# Designing a minibinder for a Coemansia thioesterase domain-containing protein

Target sequence: MASFQMISRDPARMRTTYGYKVDGHEVSRGCLDMEWISAVVRNTTLSMASPTMHGLETVTLSVNTVQPILVGTAVLIECQLLQQATTLKAQVVIRNANLPHTIYATGTHIMAFRGTAARL

Starting binder: EDEDEDEDEDEGEYPMTITGTPPLRSRSRRSLEEAVEEYEDSLEGIAPGYSARRLSPYTAQVRIQFPPAGKKRQERYFRKAMRIVRRLAQ

Folding the sequences together gives this model.
Amino acid sequence: MASFQMISRDPARMRTTYGYKVDGHEVSRGCLDMEWISAVVRNTTLSMASPTMHGLETVTLSVNTVQPILVGTAVLIECQLLQQATTLKAQVVIRNANLPHTIYATGTHIMAFRGTAARL
Amino acid sequence: EDEDEDEDEDEGEYPMTITGTPPLRSRSRRSLEEAVEEYEDSLEGIAPGYSARRLSPYTAQVRIQFPPAGKKRQERYFRKAMRIVRRLAQ
């Protein structure tokens, strides 16, 4: 399991930022693959939601890979939850920790509460 | 026929859509076609909607939609989708 360091947490904005230095054990061909990125997007956003929001199911998971994340790169994983009437939308940005304009990937995770069908 | 329908206590209410822009392992058109063919074969029992197209020499756009399912089945679908995405990249 990757060792994520919580850099900041803003519960009022439902925002959390993690730091991570890319480990050779988690790369494929010298970089993190989309499977890893997708799992991070899905799992971190579910983890942010689960303490107070129950009965969620995934409706959409969308991952945009911009450029490779090489071994040894220090990244920030910035997670933001936005609650709407019938859904919870999570947005994730993975960027370079030292060069904040360098974006590696973005993700969106749309979840819906069970029992609220036909909202989407 | 799928035999493991047993442990989902709740049926899902929404189709689950997974989209992404995986990197391509090869610039050749062949690797995309190979992944699509394996994808179609691996998903016949599930009957999802899917599409894939090349956006650049290095990137594909992929969309996979699975039927509504409970938590355990959604986890299985997620892993299957990641296998397909991995094949596009590798």
């Amino acid at each position: 399991m990757a060792s994520f360091q919580m850099i900041s947490r803003d519960p009022a904005r439902m925002r959390t930022t993690y730091g991570y230095k890319v480990d050779g054990h988690e790369v494929s061909r010298g970089c993190l693959d989309m499977e890893w990125i997708s799992a991070v997007v899905r799992n971190t956003t579910l983890s942010m939601a689960s303490p107070t929001m129950h009965g969620l199911e995934t409706v959409t998971l969308s991952v945009n890979t911009v450029q490779p994340i090489l071994v040894g790169t220090a990244v920030l994983i910035e997670c933001q939850l936005l609650q709407q009437a019938t859904t919870l939308k999570a947005q994730v940005v993975i960027r370079n920790a030292n060069l904040p304009h360098t974006i590696y990937a973005t993700g969106t995770h749309i979840m819906a509460f069970r029992g609220t069908a036909a909202r989407l | 026929e799928d035999e493991d329908e047993d442990e989902d206590e709740d049926e899902g209410e929404y189709p689950m859509t997974i989209t992404g822009t995986p990197p391509l392992r090869s610039r050749s058109r062949r690797s995309l076609e190979e992944a699509v063919e394996e994808y179609e074969d691996s998903l016949e029992g599930i009957a999802p909607g899917y599409s894939a197209r090349r956006l650049s020499p290095y990137t594909a756009q992929v969309r996979i939609q699975f039927p509504p399912a409970g938590k355990k089945r959604q986890e299985r679908y997620f892993r299957k989708a990641m296998r397909i995405v991995r094949r596009l990249a590798q």

All structures here are computed, as is every verdict on whether binding rises, falls or holds; nothing was measured.

## The binder's loops

Q: What happens on changing the binder's tyrosine 50 to phenylalanine?

A: Predicted affinity increases, and this variant becomes the incumbent, the design to beat. Neither side chain at this loop position touches the target steadily. Elsewhere, binder Glu13 lets go of target Ala117 and binder Tyr14 loses a hydrogen bond to target Thr116, so the contacts do not explain the gain.

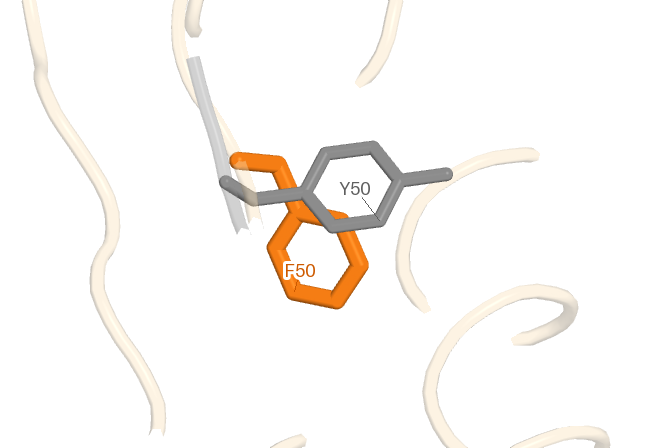
Tyrosine 50 to phenylalanine, with the old side chain gray and the new one orange; target residues, blue in close-ups, are too distant to appear. Dashes in these pictures mark polar contacts in a single prediction; the text goes by what most predictions agree on, which may be fewer bonds.

Q: What about glutamate 13 to arginine?

A: Predicted binding is about the same, so the incumbent stays. Binder Glu13 hydrogen-bonds to target Glu57 and Gly115, whereas arginine only rests against target Arg114 and Gly115. This loop position seems to tolerate either charge.

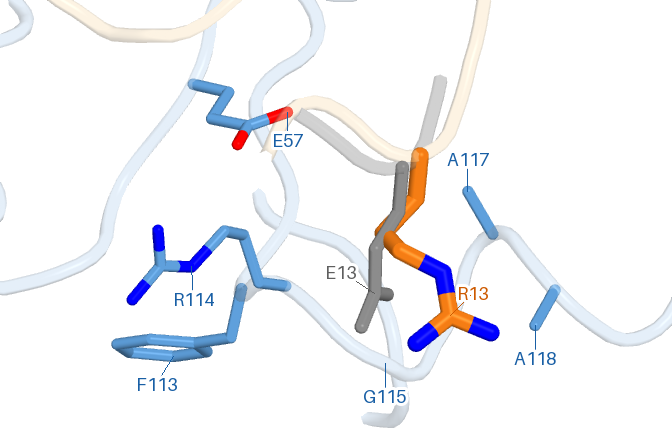
Glutamate 13 to arginine, near target Glu57, Arg114 and Gly115.

Q: How does glycine 12 to glutamate fare?

A: It is predicted to weaken binding greatly and is dropped. The glycine grazes target Glu57, and the glutamate grazes target Arg114 instead. Next door, binder Glu13 loses its contacts with target Glu57, Arg114 and Gly115. Replacing flexible glycine may reshape the loop, though the cost could depend on the rest of the binder.

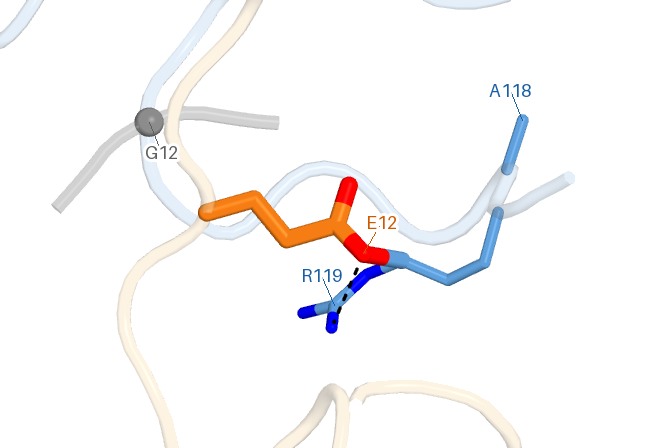
Glycine 12 to glutamate, near target Ala118 and Arg119, with the old binder superimposed on the new pose.

## The first strand and third helix

Q: What follows from threonine 21 to isoleucine, glutamate 75 to glycine and phenylalanine 78 to asparagine together?

A: Predicted affinity decreases sharply, and the variant is discarded. It has no reliable modelled position on the target. In the incumbent, strand residue Thr21 hydrogen-bonds to target Val63, Asn64 and Thr65. On the binder's helix, Glu75 forms a salt bridge with target Arg42, while Phe78 lies against target Ser38, Ala39, Arg42 and Leu61. A hydroxyl, a charge and an aromatic ring vanish at once, so none can be singled out.

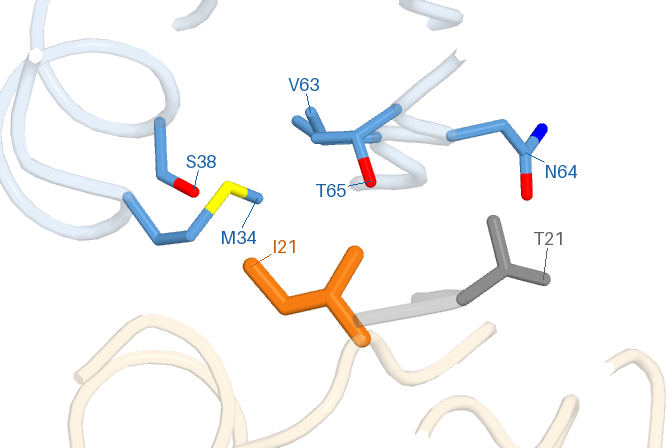
Threonine 21 to isoleucine, near target Val63, Asn64 and Thr65.

Q: What does arginine 86 to asparagine do?

A: It gives a poorer predicted binder and is not kept. Binder Arg86, on the third helix, forms a salt bridge with target Glu35. Asparagine hydrogen-bonds to target Asp33 and Glu35, but in this design a neutral amide apparently cannot match a positive charge beside these acids.

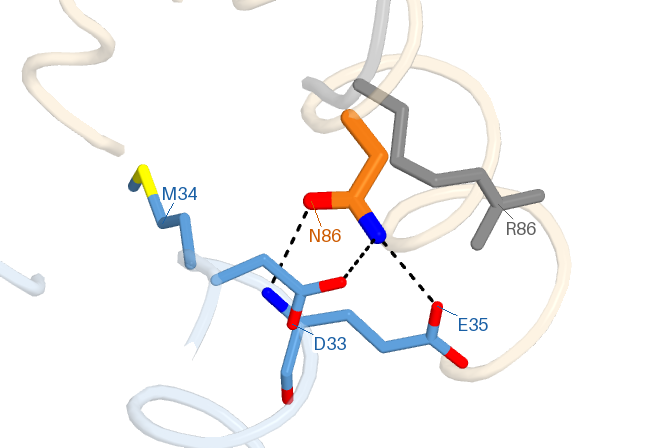
Arginine 86 to asparagine, near target Asp33, Met34 and Glu35.

## The edges of the interface

Q: What comes of tyrosine 14 to lysine, proline 23 to isoleucine and valine 85 to tryptophan?

A: The combination is expected to reduce affinity greatly, and the incumbent stands. The variant's placement is too uncertain to read contacts from. Previously, binder Tyr14 lay against target Glu57, Val59 and Ala112, binder Pro23 brushed target Thr65, and binder Val85 met target Met34. Losing the aromatic ring or crowding Met34 with tryptophan could each contribute.

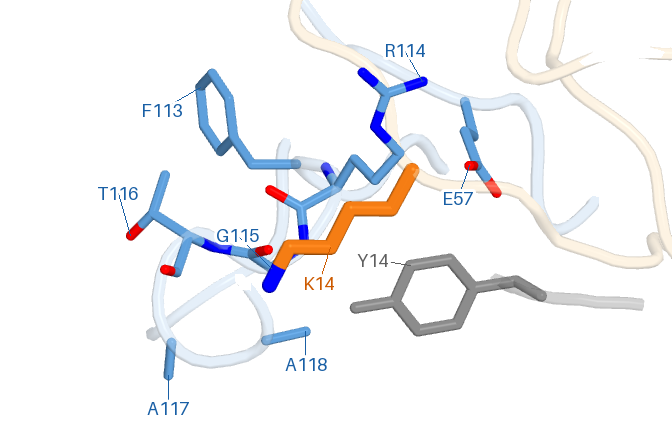
Tyrosine 14 to lysine, near target Glu57 and Phe113, with the variant superimposed on the earlier pose.

Q: And tyrosine 14 to tryptophan, with isoleucine 18 to valine and glutamine 90 to arginine?

A: Predicted affinity decreases, so none is retained. Binder Trp14 keeps the tyrosine's packing and also reaches target Thr116, Ala117 and Leu120, but loses a hydrogen bond to the backbone of target Phe113. Binder Val18 skims target Leu61 as isoleucine did, and binder Arg90 lacks glutamine's faint contact with target Arg29. Wider contact does not guarantee a gain.

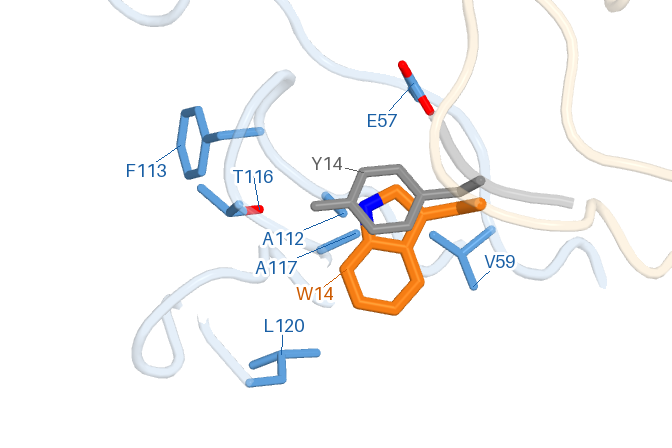
Tyrosine 14 to tryptophan, near target Glu57, Val59, Ala112 and Leu120.

Q: How do arginine 25 to tyrosine and glutamate 75 to proline work together?

A: They are predicted to weaken binding and are set aside. Binder Tyr25 replaces a like-charge encounter with target Arg29 by packing against Arg29 and Cys31. However, binder Pro75 gives up the salt bridge to target Arg42, and proline can distort a helix. The binder shifts, and its Tyr14 leaves target Glu57. Any benefit at position 25 may be masked.

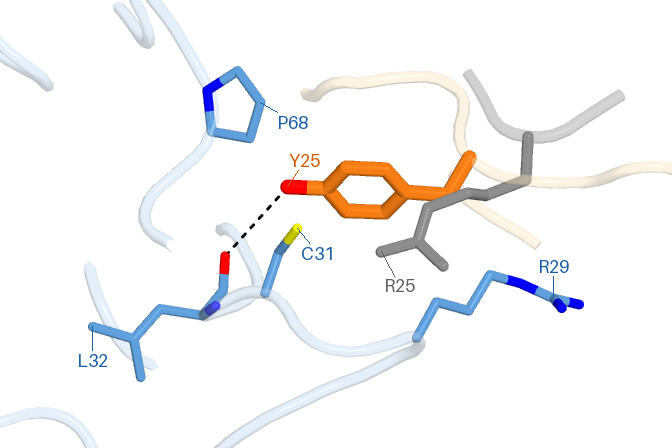
Arginine 25 to tyrosine, near target Arg29 and Cys31, with the old binder superimposed on the new pose.

Q: What if glycine 12 to glutamate is paired with glutamate 13 to arginine?

A: This is a far poorer predicted binder, and the incumbent remains. Binder Glu12 only brushes target Ala118. Binder Arg13 forms a salt bridge with target Glu57 but sits near positive target Arg114, and binder Tyr14 loses its hold on Glu57. The single substitutions suggest that Glu12 is the main burden in this setting.

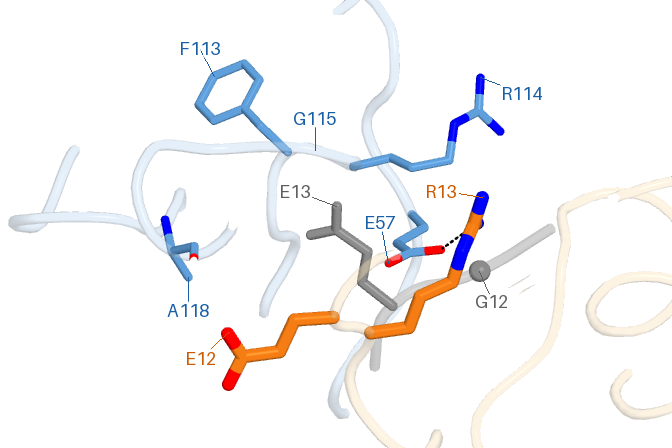
Glycine 12 to glutamate and glutamate 13 to arginine, near target Glu57, Arg114 and Ala118.

## Facing the target's helix and strand

Q: What is the effect of isoleucine 18 to tyrosine, proline 23 to alanine and glutamate 75 to arginine?

A: Predicted affinity decreases steeply, and the variant is dropped. Binder Tyr18 trades a light touch on target Leu61 for a hydrogen bond to target Thr65, while binder Ala23 has no steady contact. Binder Arg75 pairs with target Glu35 instead of Arg42. The charge reversal is a plausible cause, but it is not tested alone.

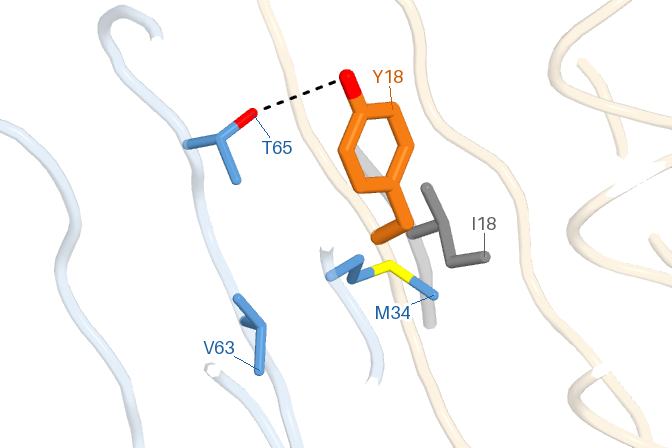
Isoleucine 18 to tyrosine, near target Met34, Val63 and Thr65, with the old binder superimposed on the new pose.

Q: What about glycine 20 to isoleucine, leucine 32 to phenylalanine and glutamine 61 to histidine?

A: These are expected to enhance affinity, and all three enter the incumbent. Binder Gly20 hardly reaches target Met34 and Val63, whereas isoleucine nestles against both. Its branched, nonpolar side chain suits a strand facing this hydrophobic patch. Binder positions 32 and 61 have no steady target contact before or after, but may contribute through the fold.

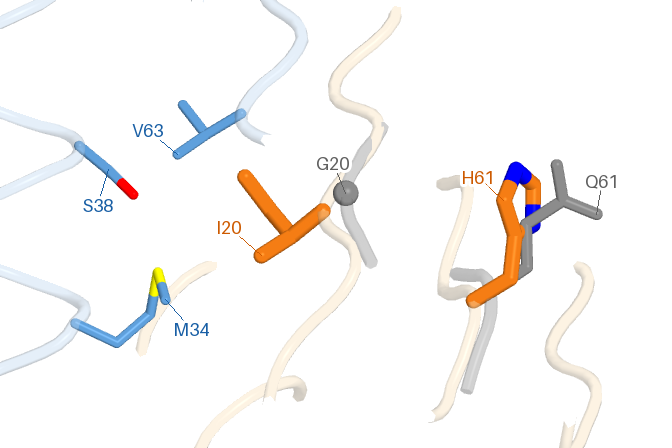
Glycine 20 to isoleucine and glutamine 61 to histidine, with target Met34, Ser38 and Val63.

Q: How does arginine 86 to asparagine fare in this incumbent?

A: Predicted affinity is essentially unchanged, and arginine stays. Binder Arg86 now forms salt bridges with target Asp33 and Glu35, which asparagine merely grazes. The contacts do not reveal why the loss is tolerated here; the arginine's value seems to depend on context.

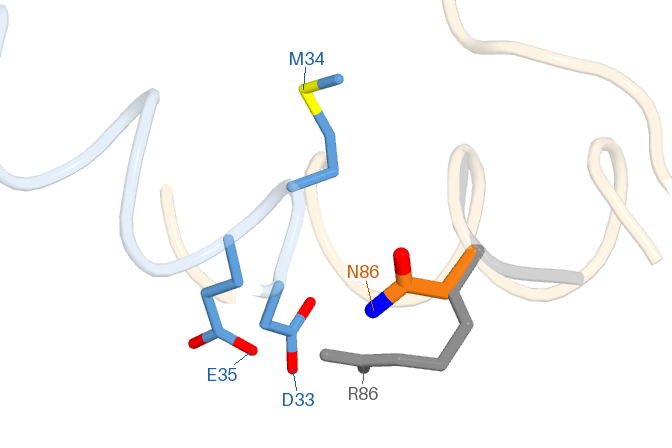
Arginine 86 to asparagine, beside target Asp33, Met34 and Glu35.

Q: What happens with phenylalanine 78 to leucine?

A: The variant is a comparable predicted binder and is not adopted. Binder Leu78 keeps contact with target Leu61 but loses target Ser38, Ala39 and Arg42, while binder Ile18 settles against that same leucine. Nonpolar cover for target Leu61 may matter more than the ring itself.

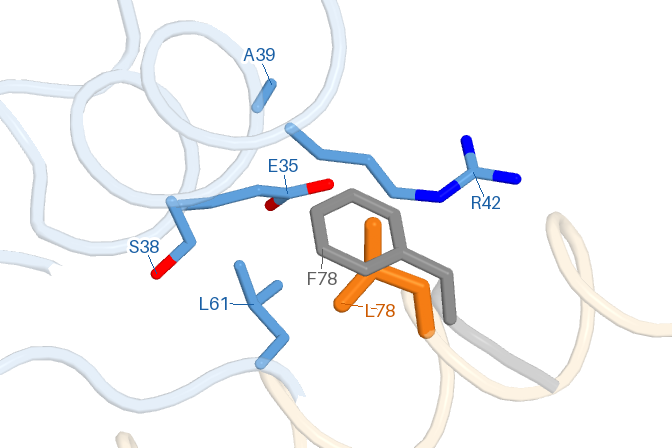
Phenylalanine 78 to leucine, near target Ser38, Ala39, Arg42 and Leu61.

Q: And aspartate 6 to asparagine with isoleucine 20 to leucine?

A: Predicted binding holds roughly level, leaving the incumbent in place. Binder position 6, in the first helix, has no steady target contact either way. Binder Leu20 meets target Met34 and Val63 as isoleucine does, suggesting that either nonpolar shape fits.

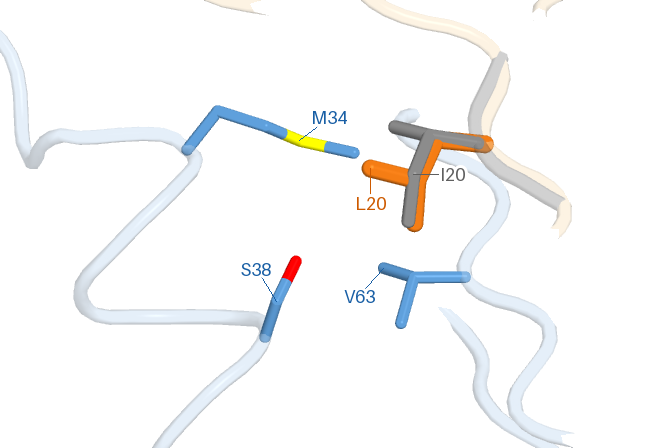
Isoleucine 20 to leucine, near target Met34, Ser38 and Val63.

## The ends of the first strand

Q: What results from glycine 12 to glutamate with proline 22 to phenylalanine?

A: The pair is predicted to strengthen binding and joins the incumbent. Binder Phe22 lies against target Met34, which proline only skimmed, and binder Pro23 gains contact with target Met34 and Gln67. Binder Glu12 just grazes target Arg114 and Ala117, and binder Glu13 again loses hydrogen bonds. Given Glu12's earlier showing, the added nonpolar packing is the likelier source of the gain, though the binder has also changed since then.

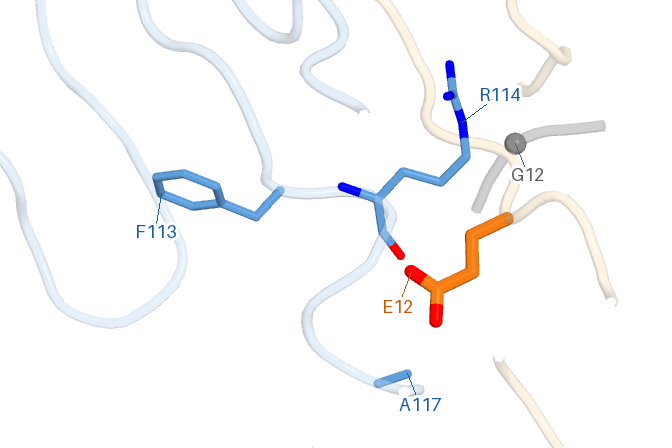
Glycine 12 to glutamate, near target Phe113, Arg114 and Ala117, with the old binder superimposed on the new pose.

Q: What follows from glutamate 11 to glycine, proline 23 to tryptophan and alanine 69 to arginine?

A: They are expected to reduce affinity and are not kept. Binder Gly11 forfeits glutamate's salt bridge with target Arg114. Binder Trp23 retains proline's contacts with target Thr65, Gln67 and Pro68 but loses Met34. Binder Arg69 brushes target Glu57, where alanine had no steady contact. Either loss could matter.

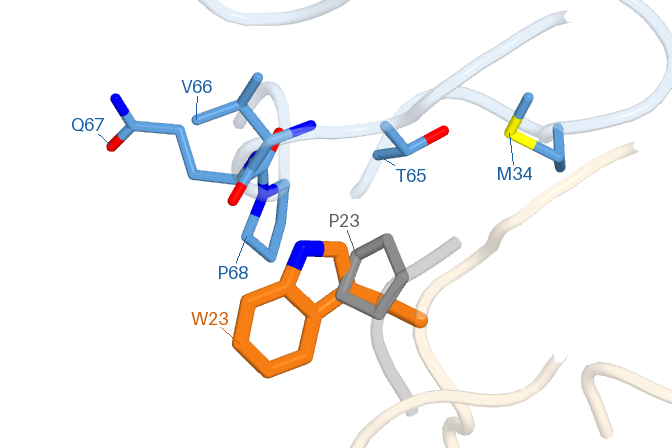
Proline 23 to tryptophan, near target Met34, Thr65, Gln67 and Pro68.

## What the target wants

The best design is a far better predicted binder than the start. It carries Glu12, Ile20, Phe22, Phe32, Phe50 and His61.

Final binder: EDEDEDEDEDEEEYPMTITITFPLRSRSRRSFEEAVEEYEDSLEGIAPGFSARRLSPYTAHVRIQFPPAGKKRQERYFRKAMRIVRRLAQ

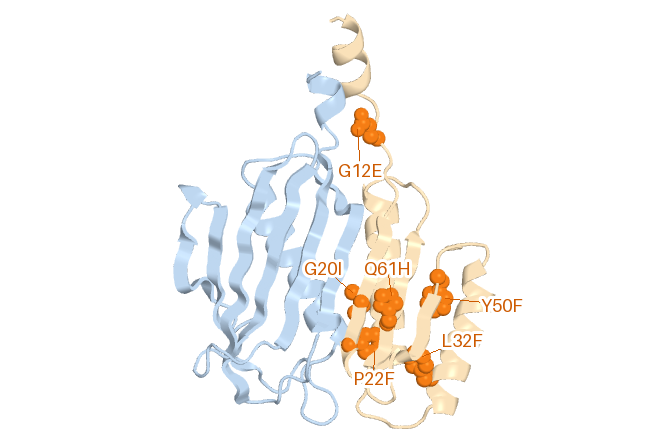
The final complex, with the target pale blue, the binder pale orange and the changed side chains as orange spheres.

The predictions favor a binder strand whose Thr17, Thr19 and Thr21 pair backbone to backbone with target Val59, Leu61, Val63 and Thr65. Around it they favor nonpolar side chains: isoleucine or leucine at binder position 20 for target Val63, phenylalanine or leucine at 78 for target Leu61, and binder Phe22, Pro23 and Val85 around target Met34.

At the edges, the favored design keeps binder Tyr14 against target Ala112. It also pairs binder Glu75 with target Arg42, binder Glu11 with target Arg114 and, less critically, binder Arg86 with target Glu35.

The predictions argue against replacing binder Tyr14, Pro23 or Glu75, although each was changed only alongside other residues. They also warn against adding Glu12 without the accompanying changes, and against assuming that a new contact means an improvement.